# Fitting an antibody Fv to a helix and turn of an ArsR family regulator

The chemical problem at this site was how to hold a surface with very little side chain to grab. The target, an ArsR family DNA-binding transcriptional regulator from Actinomycetes, presented a short helix and turn rich in glycine, alanine and valine, with aspartates among them. A binder had to cover small nonpolar groups while accommodating charges and exposed backbone right beside them. All structures here came from a model, and every effect on binding was computed from them rather than measured.

Target sequence: MSDGVFAALANPTRRAVLTLLQRNGPMAVGDIAAALDVVGPTLSGHLKVLRAADLVDTRRQGTTIRYVTKMSVLEGAIAELMENMRLGARNGEVSDGDD

Starting Fv: VH: QVQLQESGPGLVKPSETLSLTCTVSGFSVSGYPWHWVRQAPGKGLEWLGVIESDGDTDYNTPFTSRLTISVDTSKNQFSLKLSSVTAADTAVYYCARGGNGESAHWGQGTLVTVSS VL: EIVLTQSPDFQSVTPKEKVTITCRASQSIEKFLHWYQQKPDQSPKLLIKFATTLVSGIPSRFSGSGSGTDFTLTINSLEAEDAATYYCQQDLTYPFTFGQGTKLEIK

Computed backbone of the complex, before any changes:
Amino acid sequence: MSDGVFAALANPTRRAVLTLLQRNGPMAVGDIAAALDVVGPTLSGHLKVLRAADLVDTRRQGTTIRYVTKMSVLEGAIAELMENMRLGARNGEVSDGDD
Amino acid sequence: QVQLQESGPGLVKPSETLSLTCTVSGFSVSGYPWHWVRQAPGKGLEWLGVIESDGDTDYNTPFTSRLTISVDTSKNQFSLKLSSVTAADTAVYYCARGGNGESAHWGQGTLVTVSS
Amino acid sequence: EIVLTQSPDFQSVTPKEKVTITCRASQSIEKFLHWYQQKPDQSPKLLIKFATTLVSGIPSRFSGSGSGTDFTLTINSLEAEDAATYYCQQDLTYPFTFGQGTKLEIK
Repeated sequence: MSDGVFAALANPTRRAVLTLLQRNGPMAVGDIAAALDVVGPTLSGHLKVLRAADLVDTRRQGTTIRYVTKMSVLEGAIAELMENMRLGARNGEVSDGDD
Repeated sequence: QVQLQESGPGLVKPSETLSLTCTVSGFSVSGYPWHWVRQAPGKGLEWLGVIESDGDTDYNTPFTSRLTISVDTSKNQFSLKLSSVTAADTAVYYCARGGNGESAHWGQGTLVTVSS
Repeated sequence: EIVLTQSPDFQSVTPKEKVTITCRASQSIEKFLHWYQQKPDQSPKLLIKFATTLVSGIPSRFSGSGSGTDFTLTINSLEAEDAATYYCQQDLTYPFTFGQGTKLEIK
């Protein structure tokens, strides 16, 4: 169920994290924090939410943990939402001239 | 422009509760963490604690039994209460918004003296 | 708790000279190290964030370096208004902690 994905995306900082990782590739938490100008505990909380929604993963490189996006999860959630909306529109037939 | 202003009594008697309020202007108190820091005369800076945007608190270890930080969103304020004060609690108290650089803001500080 | 140890505690410096202040963390704090300046009777002012990034509006004679456990604040060509106490601060994890401070005076 993709409700967790959309809840995770409802925060602008979490969206900024995903955008940053997509643009730059894997990043350590310190580099993410510096780019977004956030303190450690705040970023850690956001990363926990993103990880619980399966929108990010970690890779170990020596002693450094790097975060990466999981774009397939995001794409899947969006596709599911769009399919549900199309099926609702066909089944419910929008009345209207109005909308 | 974000502005923070501490207010409260400048003199508190030993064993009583020190109570301060930080009034936030130009920014909503919701959505950011808010901190209290103090500085005893002639001494360094000491972090007291934070209230997170979700209401969770984290207090520095020496203060866990005496410190309460709270938010009043209707007044756009957050507060500090420190119970059972002694002369060692005499300090300048600062409120601050969490963050770094342009998102970091400190109040001007208010001196609280604990004396009979 | 992460302890930050600054060196020196005090330094008296001739104007226009270079000043170096160090901060050592008891464990790695990556780049979660920030430098503050505090003048008498004023609130602290952020100079350098994330070890190396100069805050907007701060003179370019200030710079920061380091990562992990060893950090340095450098003031090139010291000016009279730089007389102040300097603190390093970490915000990797709670509790946030400050170094004990370095007081700079101008000769």

Numbering runs sequentially along each chain and follows no antibody scheme. Each mutant was built on, and compared with, the best design so far, called the incumbent.

## The light chain along the target helix

The first mutant carried light Glu30Asp in CDR-L1, where the glutamate had hydrogen-bonded to the backbone of target Gly30. Predicted target engagement improved relative to the starting design, and this became the incumbent. The aspartate made the same hydrogen bond, so the contacts did not explain the gain. Possibly the shorter side chain gave up less freedom in forming it.

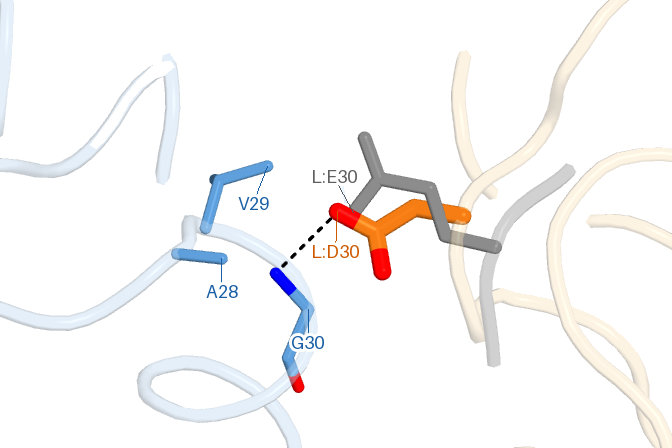
Light Glu30Asp beside target Ala28, Val29 and Gly30, with the old side chain in gray, the new one in orange and target residues in blue. These views use one predicted model apiece and draw its polar contacts as dashes; the text follows the consensus of the predictions, so the two can differ.

Next came light Lys31His, Phe50Pro and Asp91Phe together. Light Lys31 had formed a salt bridge with target Asp31, and light Phe50 had rested on target Ala33, Ala34 and Asp37. Light Asp91 had touched target Val39 while its backbone hydrogen-bonded to that of target Gly40. The combination was predicted to weaken binding greatly and was dropped. No reliable pose emerged, so the blame could not be divided. Losing a positive charge, trading an aromatic ring for proline and crowding target Val39 were all plausible costs.

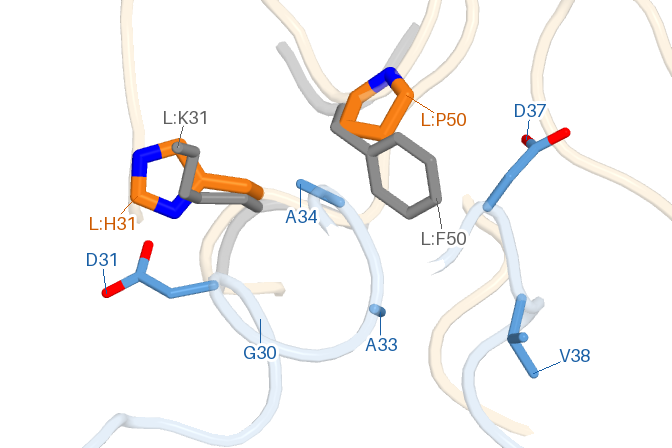
Light Phe50Pro and Lys31His with target Asp31, Ala33, Ala34 and Asp37.

Another mutant combined heavy Glu102Ala with light Phe50His and Asp91Val. The CDR-H3 glutamate had only grazed target Asp37, while the light-chain residues had the contacts just described. The modelled grip on the target tightened, and all three substitutions were carried forward.

Heavy Ala102 made no consistent contact. Light His50 kept the old packing and added hydrogen bonds to target Asp37 and the backbone of target Val38, and light Val91 kept the aspartate's contacts. Heavy Gly101 also gained a backbone-to-backbone hydrogen bond with target Asp37. Removing carboxylates near an acidic site may have helped, but this mutant alone could not assign the credit.

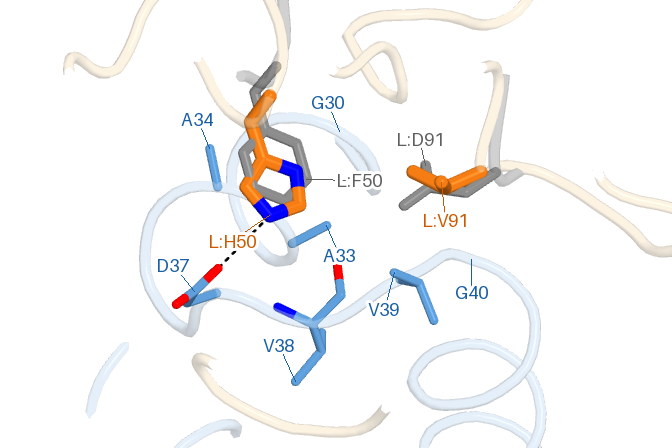
Light Phe50His and Asp91Val with target Ala33, Ala34 and Asp37 through Gly40.

## CDR-L3 at target Val39, Gly40 and Pro41

Light Val91Asp put the aspartate back by itself, replacing a valine that lay against target Val39 and bonded through its backbone to target Gly40. Affinity was estimated to be far lower than the incumbent's, so valine stayed. The aspartate retained those contacts, while light His50 lost its packing against target Asp37 and light Asp30 gained some against target Gly30.

This isolated a strong preference for valine over aspartate. The likely reason was desolvation: a carboxylate pressed against target Val39 would shed water and get little in return. Two residues can touch the same partners at very different energetic prices.

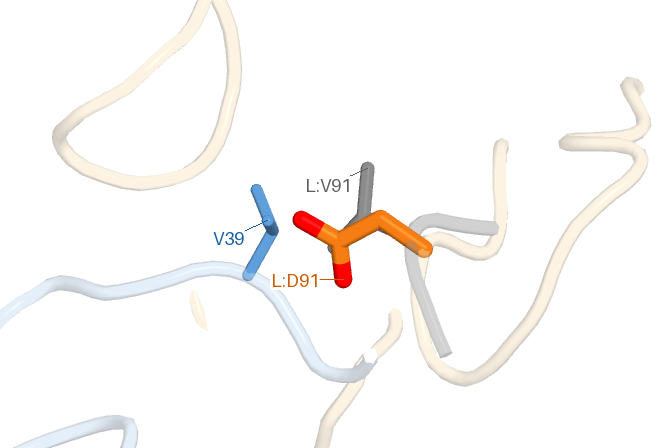
Light Val91Asp next to target Val39.

One position along, light Leu92Met replaced a leucine that only brushed target Gly40 and Pro41. The mutant was predicted to be about as good a binder as the incumbent, and leucine was retained. Methionine was just as marginal a contact, although light Asp30 picked up packing on target Gly30. Apparently this edge position had little reason to prefer either nonpolar side chain.

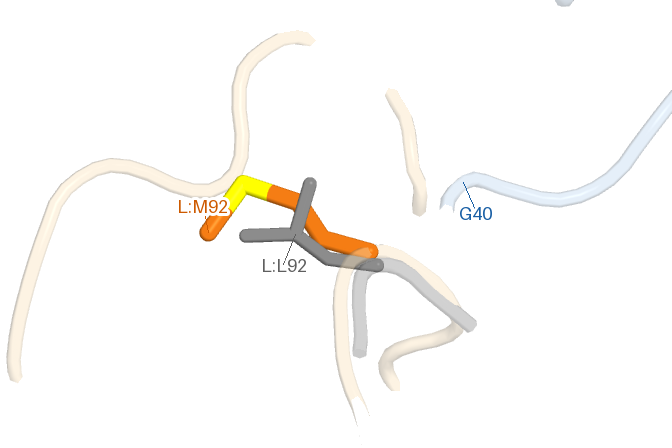
Light Leu92Met next to target Gly40.

## CDR-H3 and the light-chain contacts around the turn

Heavy Gly99Asn was paired with light Phe32His. The glycine had lain just within reach of target Asp37, whereas the phenylalanine had spread across target Val29, Gly30, Ala33, Val39 and Gly40. The pair seemed to diminish predicted affinity sharply and was discarded. The model could not place this mutant with confidence. A smaller, more polar ring probably covered that nonpolar patch poorly, though the heavy loop may also have needed glycine's flexibility.

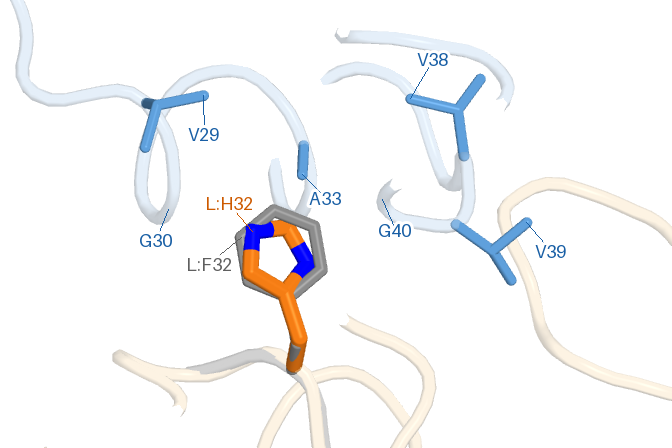
Light Phe32His, laid onto the earlier design's pose, with target Val29, Gly30, Ala33, Val39 and Gly40.

Heavy Gly101Asn changed a residue that had hydrogen-bonded through its own backbone to target Asp37. Computed target engagement was comparable to the incumbent's, and glycine stayed. Asparagine preserved the backbone-to-backbone bond, though the other bond to target Asp37 disappeared. Because this position worked through its main chain, it presumably could accept a side chain without profiting from it.

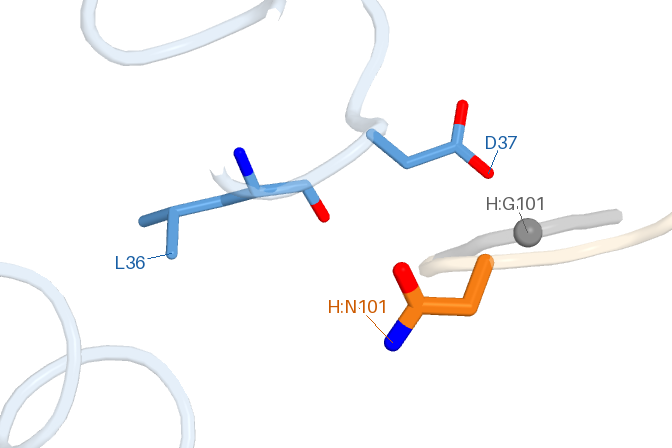
Heavy Gly101Asn beside target Leu36 and Asp37.

The next mutant brought together heavy Ser53Tyr, heavy Asn100Asp and light Tyr94Leu. The serine had no lasting contact with the target, the asparagine had leaned on target Val38, and the tyrosine had covered target Pro41. In the computational screen, the set was predicted to weaken binding severely, and it was not kept. With no dependable pose, the cause stayed open. The new carboxylate may have repelled target Asp37, and leucine lacked the aromatic face that often suits a proline ring. Added bulk in CDR-H2 could not be excluded either.

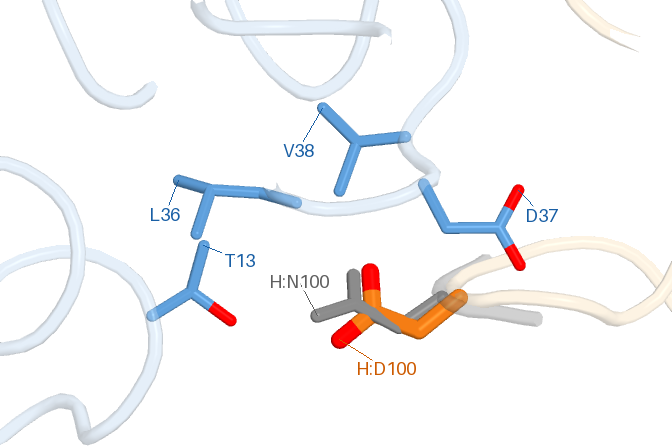
Heavy Asn100Asp with target Thr13, Leu36, Asp37 and Val38.

Light Asp30Gly and Phe96Val were then made together. The aspartate had bonded to the backbone of target Gly30, and the phenylalanine had sat against target Val39 and Pro41. The predicted grip loosened drastically, leaving the incumbent in place. No convincing arrangement of the complex was found. Shrinking light Phe96 could have opened a gap over the turn, while glycine removed a hydrogen-bonding side chain and may have made CDR-L1 floppier.

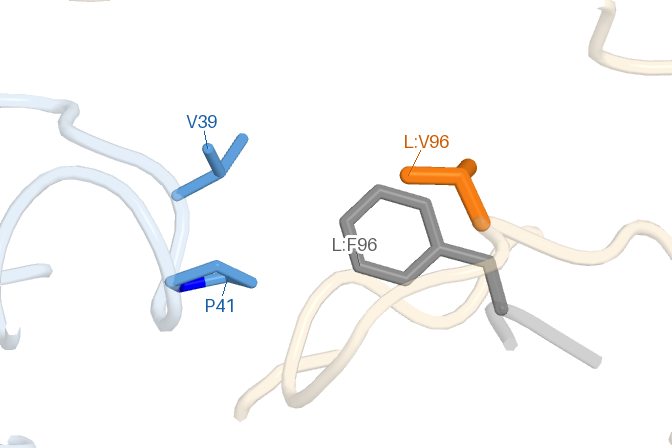
Light Phe96Val with target Val39 and Pro41.

Heavy Asn100Glu, heavy Gly101Asn and light Asp30Tyr followed, replacing residues that had contacted target Val38, Asp37 and Gly30, respectively. Estimated affinity was much lower than the incumbent's, and the mutant, whose pose was uncertain, was set aside. Since heavy Gly101Asn had been tolerated alone, suspicion fell on the other substitutions or their combination. An acid at heavy position 100 again suggested repulsion from target Asp37, but was never tested separately.

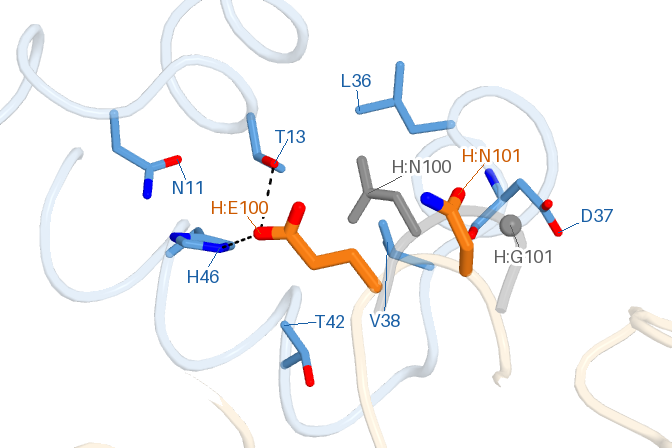
Heavy Asn100Glu and Gly101Asn with nearby target residues, including Leu36, Asp37 and Val38.

Light Asp30Tyr was also combined with light Phe96Pro, altering the hydrogen-bond partner of target Gly30 and the ring against target Val39 and Pro41. This was predicted to be a far worse binder than the incumbent and was rejected. Its contacts could not be read reliably. Both mutants that removed light Phe96 fared badly, consistent with a need for that ring, but both also removed light Asp30, so the effects remained entangled.

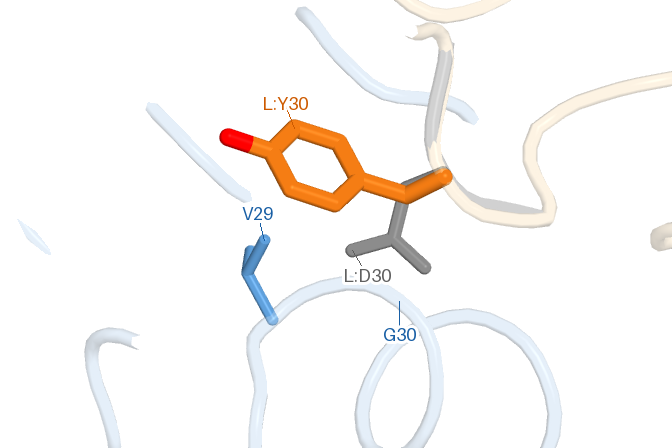
Light Asp30Tyr, laid onto the earlier design's pose, beside target Val29 and Gly30.

## The helix end around target Asp37

Heavy Gly98Phe was introduced with light His50Phe. The glycine had made no regular target contact. The histidine had packed against target Ala33, Ala34 and Asp37 and hydrogen-bonded to target Asp37 and the backbone of target Val38. The pair appeared to enhance computed affinity and became the incumbent.

Light Phe50 gave up those hydrogen bonds but extended its packing to target Val38, while heavy Phe98 only skimmed target Val39. Light Lys31 settled against target Gly30, and light Asp30 lost its hydrogen bond there. Better nonpolar coverage was a reasonable explanation, though either new ring could have contributed.

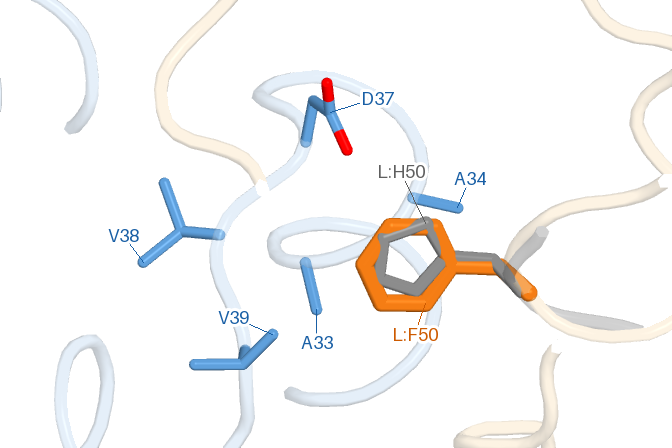
Light His50Phe with target Ala33, Ala34, Asp37, Val38 and Val39.

Heavy Glu52Arg and light Lys49Asp each reversed a charge. The glutamate had made only glancing contact with target Pro41 and Thr42, whereas the framework lysine had packed against target Asp37 and formed a salt bridge with it. Predicted target engagement was reduced, and neither substitution was kept. The Fv adopted a different pose, with light Asp49 near target Asp37 and heavy Arg52 near target Arg66. Like-charge repulsion at either place, along with the lost salt bridge, probably accounted for the decline.

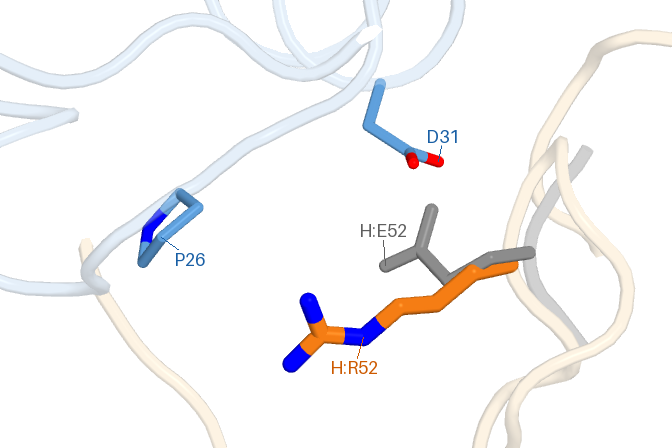
Heavy Glu52Arg, with the old binder laid onto the new pose, shown with target Pro26 and Asp31.

Light Phe50His was then made alone, replacing the ring that covered target Ala33, Ala34, Asp37 and Val38. It was predicted to weaken binding, so phenylalanine stayed. Histidine hydrogen-bonded to the backbones of target Ala33 and Val38 but packed only on the alanines, and heavy Ala102 lost a backbone hydrogen bond to target Asp37. Broad packing seemed to be worth more here than added polar contacts. That suggested the earlier gain with histidine had come from the substitutions accompanying it.

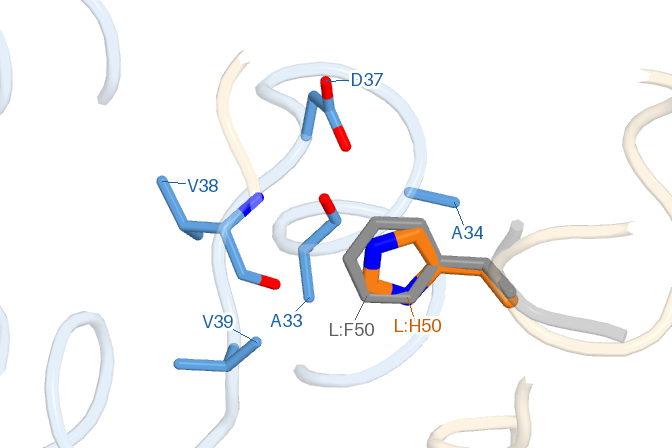
Light Phe50His with target Ala33, Ala34, Asp37, Val38 and Val39.

Light Phe32Val and Phe50Val changed neighbouring rings. The former had covered target Val29, Gly30, Ala33, Val39 and Gly40, and the latter target Ala33, Ala34, Asp37 and Val38. Together they seemed to diminish predicted affinity greatly, and the incumbent stood. No trustworthy pose was obtained. Valine kept both positions nonpolar but was probably too short to reach across such small target residues.

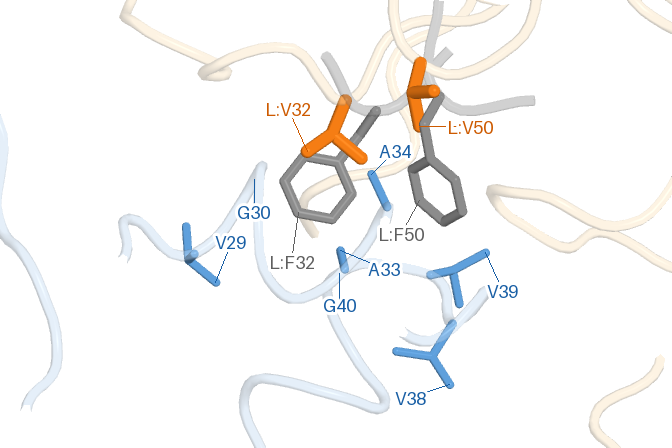
Light Phe32Val and Phe50Val with target Val29, Gly30, Ala33, Ala34 and Val38 through Gly40.

## The interface as a whole

The best design overall carried heavy Gly98Phe, heavy Glu102Ala, light Glu30Asp and light Asp91Val, with light position 50 back at its original phenylalanine. It was predicted to bind far better than the start, and its interface was modelled with moderate confidence.

Final Fv: VH: QVQLQESGPGLVKPSETLSLTCTVSGFSVSGYPWHWVRQAPGKGLEWLGVIESDGDTDYNTPFTSRLTISVDTSKNQFSLKLSSVTAADTAVYYCARFGNGASAHWGQGTLVTVSS VL: EIVLTQSPDFQSVTPKEKVTITCRASQSIDKFLHWYQQKPDQSPKLLIKFATTLVSGIPSRFSGSGSGTDFTLTINSLEAEDAATYYCQQVLTYPFTFGQGTKLEIK

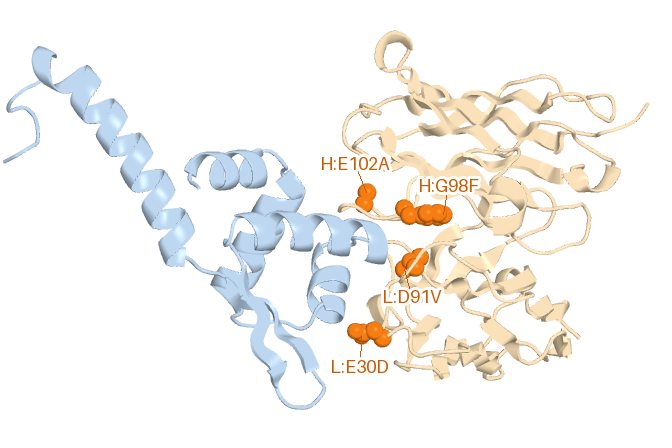
The whole final complex, with the target in pale blue, the binder in pale orange and side chains that differ from the start as orange spheres.

The predictions favored a broad aromatic surface on the light chain, with Phe32 and Phe50 over the target helix and turn, and light Tyr94 and Phe96 around target Pro41. The cleanest evidence was for phenylalanine over histidine at light 50, valine over aspartate at light 91 against target Val39, and aspartate over glutamate at light 30. Support for the other rings came only from combined substitutions.

Around that core, the favored design paired light Lys31 with target Asp31 and light Lys49 with target Asp37. Heavy residues 100 to 102 hydrogen-bonded through their backbones to target Leu36 and Asp37, and carried small, uncharged side chains. The predictions argued against shrinking the rings, pressing a carboxylate onto target Val39, placing acids near target Asp37, or trading packing at light 50 for hydrogen bonds.